Client: The target is a glycosyl transferase family 28 C-terminal domain-containing protein from a Candidatus Diapherotrites archaeon, possibly just one domain of it.

Target sequence: MQKIIFIAVGTHPMQFNRLLEEIDKLIGNKKLVGNIFAQTGYSTYAPKHCKYSKFLDFGAFKKRMKSADLIITHGGEGIIGTALQMSKKMIIVPRLKKFNEHTNDHQLEITKAVASAGNAIAVYDIAELENALKQINEIKLKQTAHAKGIIKIIEGFLNEK

Starting minibinder sequence: MTREEQKRRILRKASIYILALTDSELIQMEADLEAAAEQGDREAFKRLLETMRRVFYERKGRR

Here is the predicted structure of the unmutated complex.
């Protein structure tokens, strides 16, 4: 059984080549192995060693998220929240202003918070991505009945007629 | 933004914010939210959601 790995750079209109280049290098060097698909967005780098698409419609994106064993993504609140709802392991590489990946460093805040909670590994220096791939196999996702209950109550409230 | 998009956004945020709560706080928050929902107390429910957000940023994030 091959591990299913979904890489998503998000839909922000700036490049995230730093992530895509490192992922592609690791696949080519056999340091990252699996059934790998990349959503590349507005990035200019095209992976040579995995399938990719620039954008996915909502249904296709959701299917990729649901089938994944591992999600490697940027520090976007939307994909992080979706991954948490689906109990998915994550490696998060926040977009940084200094690399012209975002207009600001806002993604750092949520990345640090989610990683400190133990549900994801944060990678700030892309050279550490290989180490994060080794470590992510040892993460045990915490999911309490009460946390699930809270989400269910909120969903019921939002669906109230 | 559509109503369904707003609902999804709220649920995604809640899934993040609960990461900052202790086990005892999860128990209490679940009970408080359930009571507010059963009583139809929409303002109490909204205040509980805001409390989750505030606690998350105070403990895990910076704003």
């Amino acid at each position: 059984m091959q591990k299913i790995i979904f890489i998503a750079v998000g839909t922000h209109p700036m490049q995230f080549n730093r992530l895509l280049e490192e992922i592609d290098k690791l696949i080519g060097n056999k340091k990252l192995v699996g059934n790998i698909f990349a959503q590349t967005g507005y990035s200019t780098y095209a992976p040579k060693h995995c399938k990719y698409s620039k954008f996915l419609d909502f249904g296709a994106f959701k299917k990729r998220m649901k089938s994944a064993d591992l999600i490697i993504t940027h520090g976007g609140e939307g994909i992080i929240g979706t991954a948490l709802q689906m109990s998915k392991k994550m490696i998060i590489v926040p977009r940084l202003k200094k690399f012209n990946e975002h207009t600001n460093d806002h993604q750092l805040e949520i990345t640090k918070a989610v990683a400190s909670a133990g549900n994801a590994i944060a990678v700030y220096d892309i050279a550490e991505l290989e180490n994060a791939l080794k470590q992510i196999n040892e993460i045990k996702l915490k999911q309490t009945a009460h946390a699930k209950g809270i989400i269910k109550i909120i969903e019921g409230f939002l669906n109230e007629k | 933004m559509t109503r369904e998009e707003q609902k999804r956004r709220i649920l995604r945020k809640a899934s993040i914010y609960i990461l900052a709560l202790t086990d005892s706080e999860l128990i209490q928050m679940e009970a408080d939210l359930e009571a507010a929902a059963e009583q139809g107390d929409r303002e109490a429910f909204k205040r509980l959601l805001e409390t989750m957000r505030r606690v998350f940023y105070e403990r895990k994030g910076r704003r």

Where is the site?

Consultant: It is mostly helical. The binder's three helices cover target residues around E77 to Q85, I110 to A117, and H146 to N159. Every structure and binding outcome here is predicted from modeled complexes, not measured.

Client: The first trial makes L11F, R42E and F45M. Binder L11 rests on target I154, E155 and L158, binder R42 on target F157, and binder F45 on target I154 and F157.

Consultant: This variant is predicted to bind worse than the start. All three replacements keep the same partners, while binder R12 loses target G81 and T82. The contacts don't single out a cause.

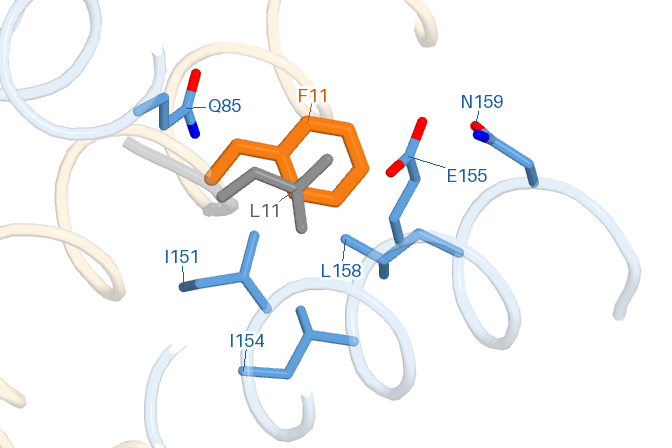
L11F near target I154, E155 and L158, with the old side chain gray, the new one orange and target residues blue. Dashes in these pictures mark polar contacts in a single prediction; a bond that most other predictions lack is treated as absent in the text.

Client: What about K7T, R8F and I16K? Binder K7 hydrogen-bonds to target N159 and the L158 backbone, binder R8 touches target F58, and binder I16 lies against target I80, G81, L84 and I110.

Consultant: The prediction is worse binding. Binder F8 gains nonpolar neighbors, but T7 loses the hydrogen bonds, and K16 trades target I80, G81 and L84 for a salt bridge with E77. The losses probably outweigh the gains.

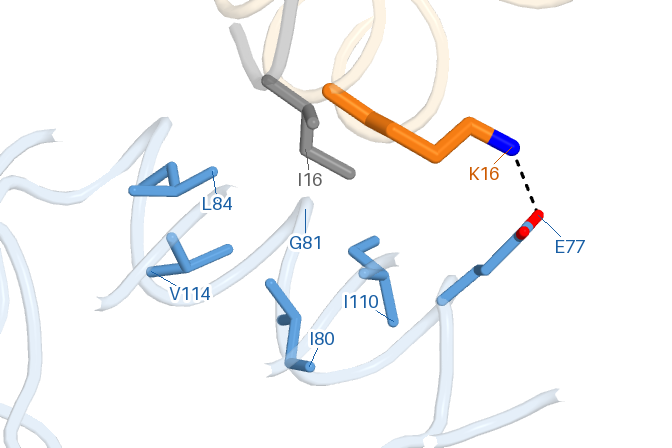
I16K among target E77, I80, L84 and I110.

Client: And S15P with V55A? Binder S15 grazes target G81, L84, Q85 and I151, while binder V55 has no lasting target contact.

Consultant: That pair is predicted to bind worse. Binder P15 meets target L84 and I151, but binder R12 and L26 lose contacts. Proline lacks a backbone hydrogen-bond donor and may distort the first helix.

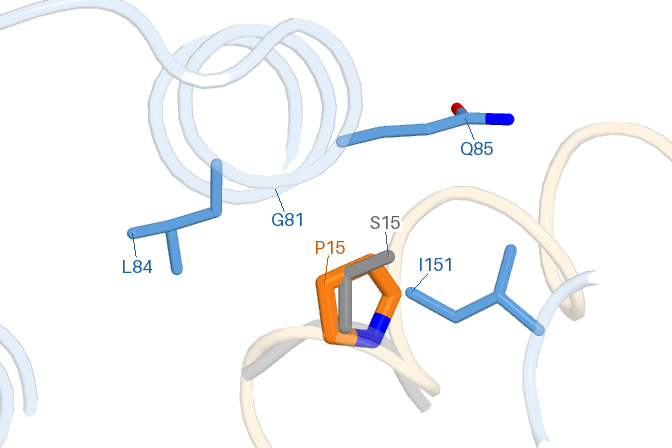
S15P beside target G81, L84, Q85 and I151.

Client: R62M and R63I change the binder's tail, where neither arginine consistently touches the target.

Consultant: Predicted binding is about the same. Neither replacement settles on the target, which probably explains why. The start remains the running best.

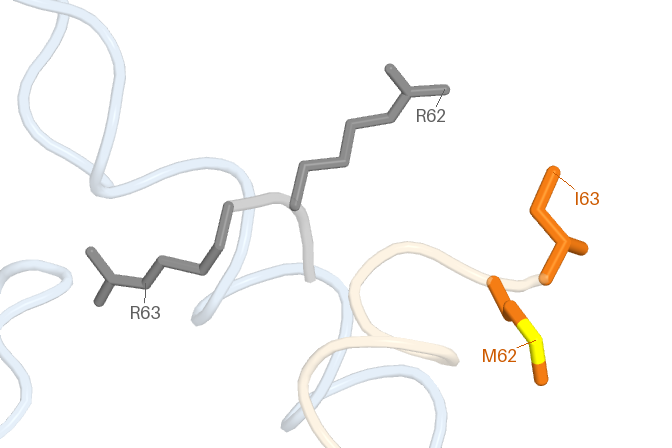
R62M and R63I, with the old binder laid onto the new pose and no target residue close enough to draw.

Client: How do I16T, R42K and K60E fare? Binder I16 sits in the patch around target I80 and L84, binder R42 on target F157, and binder K60 on target A113.

Consultant: They are predicted to bind far worse. Binder K42 keeps its partner and E60 adds a hydrogen bond to target S116, but T16 loses target I80 and G81. Small, polar threonine may cover that greasy patch poorly, though it isn't tested alone.

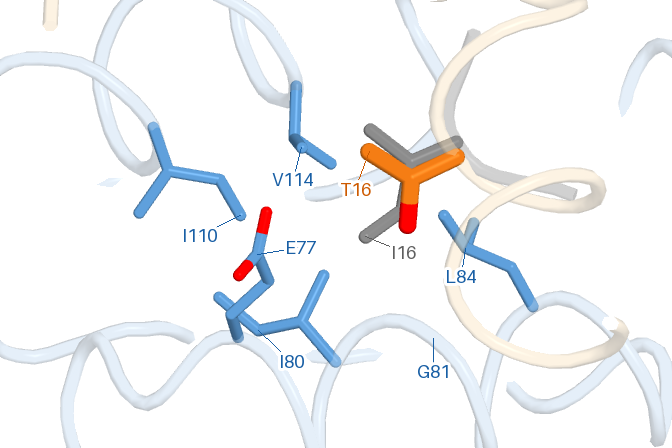
I16T near target I80, G81, L84 and I110.

Client: Take I10V, I16L and L49D. Binder I10 touches target L158, binder I16 that same patch, and binder L49 target I154.

Consultant: Far worse binding is predicted. Binder V10 keeps its contact, L16 lies against target E77 and I110, and D49 lets go of target I154. Putting a charge where leucine meets a nonpolar surface is a likely cost.

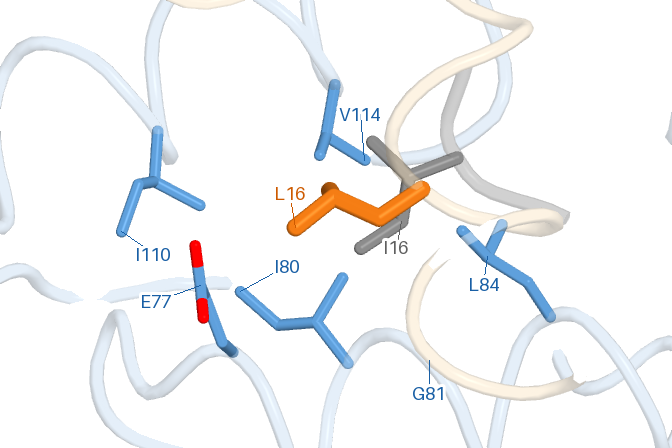
I16L among target E77, I80, L84 and I110.

Client: What of K13R, A14Q and F56W? Binder K13 leans on target E77, binder A14 skims target I151 and I154, and binder F56 covers target A113.

Consultant: Predicted binding hardly changes. Binder R13 forms a salt bridge with target E77, Q14 reaches target I154, and W56 stays on target A113. Binder I16 loses target I80 and L84, perhaps canceling the gains.

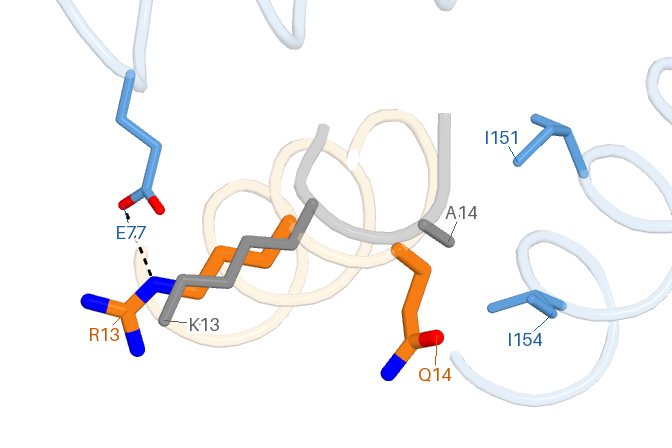
A14Q and K13R with target E77, I151 and I154.

Client: Now R12Q and I16L. Binder R12 lies along target G78, G81 and T82, and binder I16 contacts target I80, G81, L84 and I110.

Consultant: This design is predicted to bind better, and becomes the running best. Binder Q12 hydrogen-bonds to target T82, while L16 meets target E77 and I110. Hydrogen bonds also appear from binder S15 and the L11 backbone to target Q85, and from binder Y17 to target E77. Shorter glutamine may let the helix seat better, though the edits share the credit. Leucine's presence here suggests the earlier setback with it came from I10V or L49D.

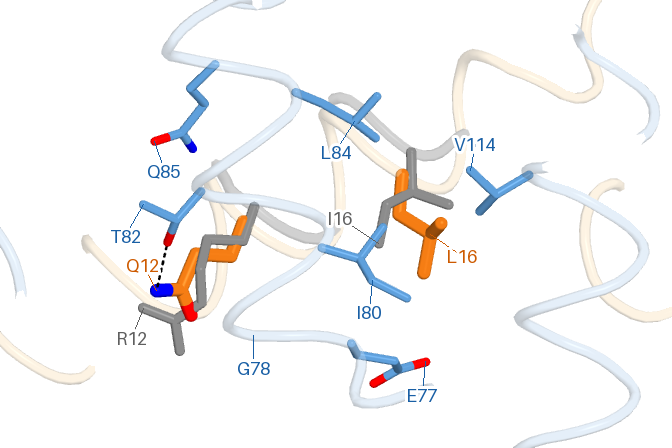
I16L and R12Q near target E77, G78, I80 and T82.

Client: On that design, consider L11F, F45M and F56W. Binder L11 contacts target Q85, I154, E155 and L158, binder F45 target I153, I154 and F157, and binder F56 target A113.

Consultant: The result is predicted to bind far worse. Binder F11 shifts from target I154 toward I151, M45 keeps only target F157, and W56 keeps target A113. The hydrogen bonds to target Q85 vanish, so the bulky ring at 11 may unseat the helix.

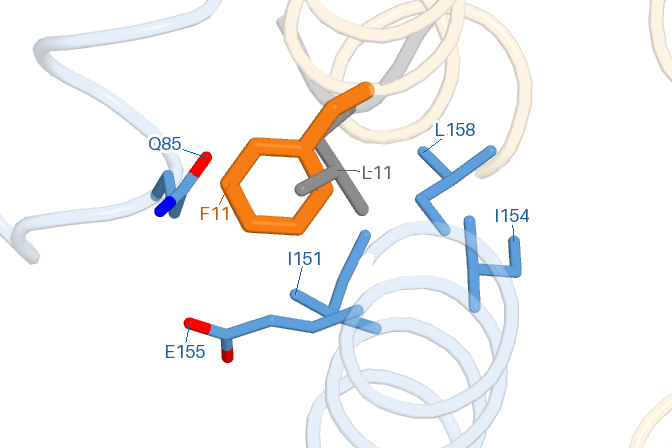
L11F among target Q85, I151, I154 and L158.

Client: What happens with I18M, L19K and K60A? Binder I18 touches target A147, I150 and I151, binder L19 target L84, V114 and A117, and binder K60 target A113.

Consultant: They are predicted to bind worse. Binder M18 and A60 keep their partners, but K19 leaves target V114 and A117 for N119. Lysine's charge probably suits that nonpolar hollow poorly.

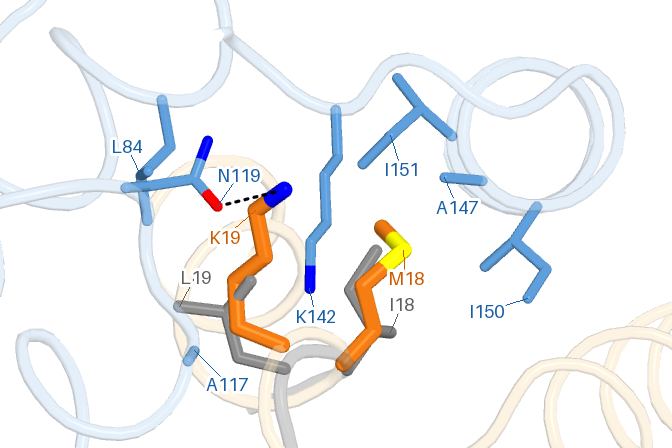
L19K and I18M near target L84, A117, N119 and I150.

Client: And I18V with E34A? Binder I18 rests on target A147, I150 and I151, and binder E34 only brushes target I153.

Consultant: Binding is predicted to stay about level. Binder V18 gives up target I151, and A34 remains marginal. Binder Q12 gains a hydrogen bond to the target G78 backbone while Y17 loses its bond to target E77, perhaps an even trade.

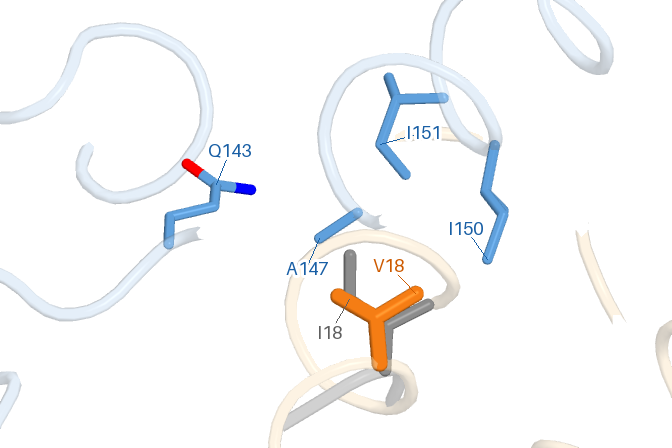
I18V beside target A147, I150 and I151.

Client: Suppose I18V joins F45M and F56W. Binder I18 has those same neighbors, binder F45 meets target I153, I154 and F157, and binder F56 target A113.

Consultant: This combination is predicted to bind better and is the new running best. Binder V18 holds target A147 and I150, M45 target F157, and W56 target A113. Binder M52 reaches target I150 and Q12 bonds to the target G78 backbone, although the bonds to target Q85 go. The contacts don't fully explain the gain. Since F45M and F56W also accompanied L11F, that phenylalanine looks like the earlier liability.

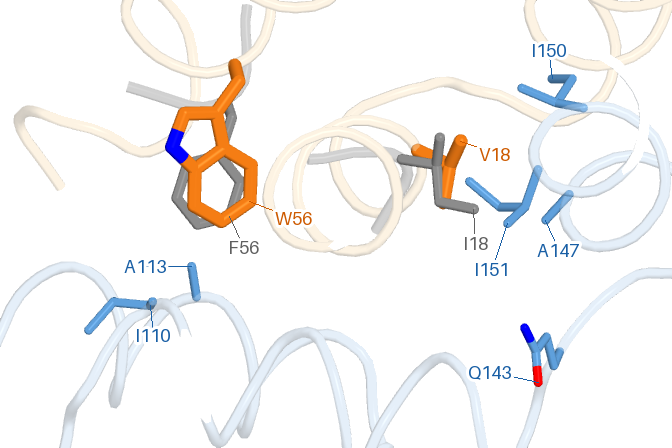
I18V and F56W with target A113, A147 and I150.

Client: What about S15P, E34A and K46F? Binder S15 now touches target G81, binder E34 skims target I153, and binder K46 has no stable target partner.

Consultant: Predicted binding is far worse. Binder P15 adds contacts, F46 reaches target F157, and A34 stays peripheral. However, binder L11 loses target I154 and Q12 loses its bond to target G78, again suggesting that proline disturbs this helix.

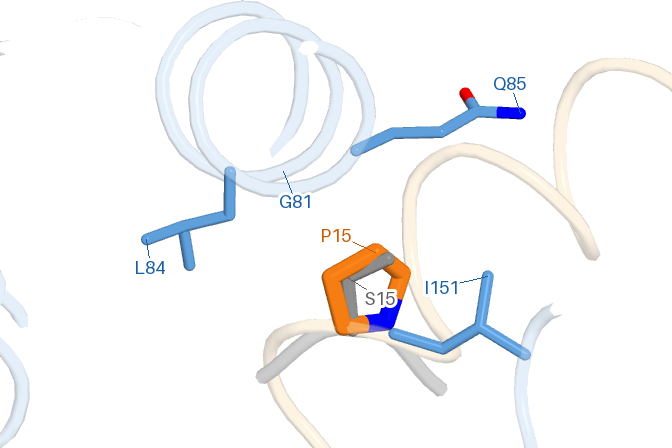
S15P near target G81, L84, Q85 and I151.

Client: Consider D23Y, I27F and G40E. Binder D23 grazes target T144, binder I27 rests on target H146, and binder G40, in a loop, brushes target F157.

Consultant: These are predicted to bind far worse. Binder Y23 hydrogen-bonds to target H146, F27 also touches it, and E40 remains marginal. The contacts don't account for the drop; losing glycine might strain the loop.

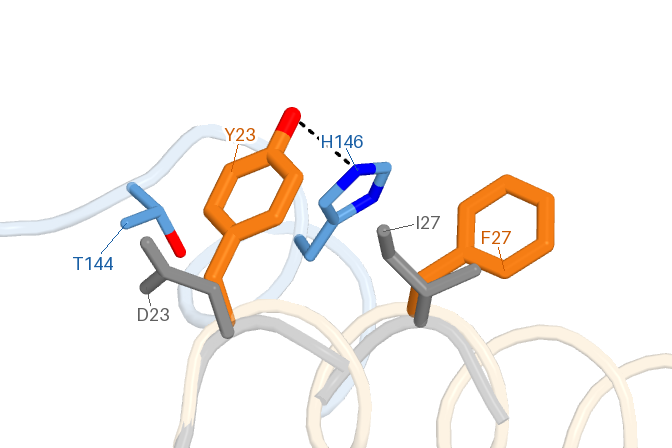
D23Y and I27F beside target T144 and H146.

Client: How about D23T, E30L and R42F? Binder D23 grazes target T144, binder E30 hydrogen-bonds to target H146 and touches G149 and I150, and binder R42 lies on target F157.

Consultant: The prediction is far worse binding. Binder T23 has no lasting contact, F42 hardly reaches target F157, and L30 packs without the hydrogen bond. That lost bond may matter, as may D23, replaced in the previous trial too.

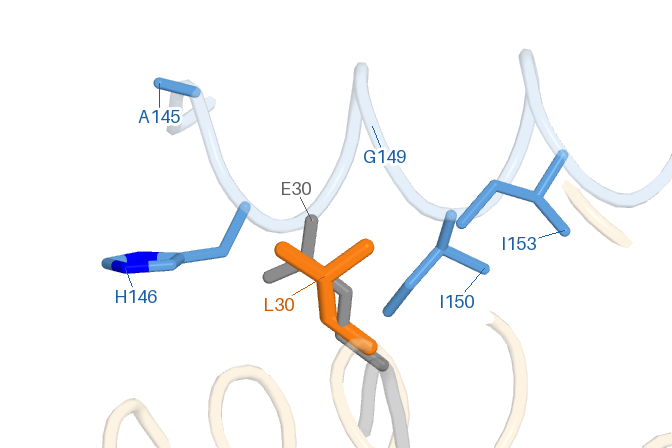
E30L near target H146, G149 and I150.

Client: And Q12R with S15T? Binder Q12 hydrogen-bonds to target T82 and the G78 backbone, and binder S15 sits against target G81.

Consultant: The pair is predicted to bind far worse. Binder R12 makes neither bond, and T15 moves to target L84 and Q85. The lost bonds probably hurt, and branched threonine may fit badly opposite the glycine.

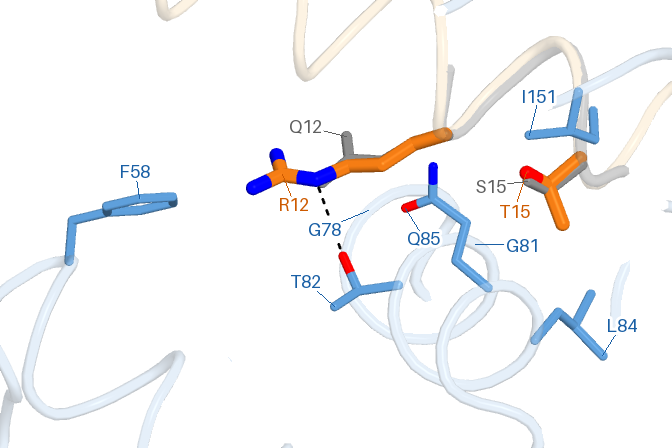
Q12R and S15T around target G78, G81, T82 and Q85.

Client: Take K13L, R42S and K60L. Binder K13 touches target E77, binder R42 target F157, and binder K60 target A113.

Consultant: This variant is predicted to bind better, making it the running best. Binder L13 stays on target E77, which now forms a salt bridge with binder R9. Binder S42 hydrogen-bonds to target K161, and L60 settles on target E109 and I110. Binder L16 exchanges target I110 for I80. Better nonpolar coverage and less positive charge near target K161 may both help, but no edit is isolated.

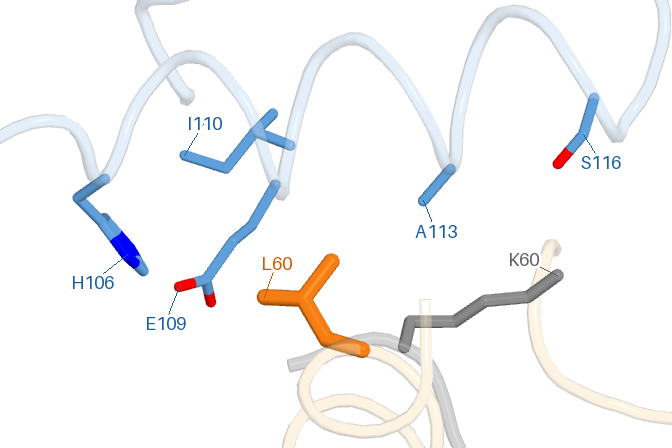
K60L near target E109, I110 and A113.

Client: What about R9L, A14P and L33Q? Binder R9 pairs with target E77, binder A14 skims target I151 and I154, and binder L33 lies on target I150, I153 and I154.

Consultant: They are predicted to bind far worse. The model cannot place this binder reliably, so its contacts are unknown. A lost salt bridge, a helical proline and a polar group on nonpolar surface could each contribute.

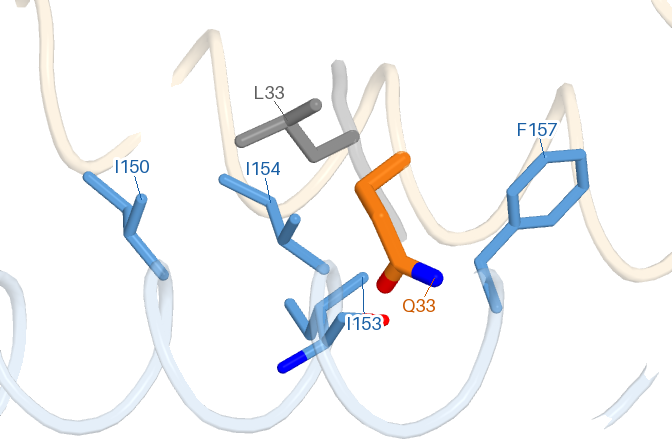
L33Q near target I150, I153 and I154, with the variant laid onto the earlier design's pose.

Client: Which design is best overall?

Consultant: The one carrying R12Q, K13L, I16L, I18V, R42S, F45M, F56W and K60L. It is predicted to bind far better than the start, with a confidently modeled interface.

Final sequence: MTREEQKRRILQLASLYVLALTDSELIQMEADLEAAAEQGDSEAMKRLLETMRRVWYERLGRR

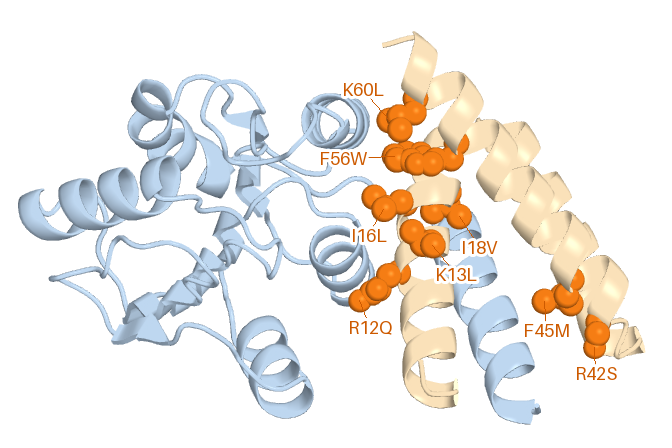
The whole final complex, with the target pale blue, the binder pale orange and side chains that differ from the start as orange spheres.

Client: So what does this target want from a binder?

Consultant: The predictions favor nonpolar side chains at binder 11, 18, 33, 45 and 49, covering the target stretch from A147 to L158. They favor leucines at binder 16, 19 and 60 over target I80, L84, I110 and A117, and an aromatic at binder 56 over target A113. Polar partners complete the fit: binder Q12 for target T82, R9 for target E77, E30 for target H146, and S42 for target K161, with a small serine at binder 15 facing target G81.

They disfavor proline in the first helix, phenylalanine at binder 11, and charged or polar replacements at binder 16, 19, 33 and 49. These are inferences from grouped edits, and extra contacts alone do not ensure better predicted binding.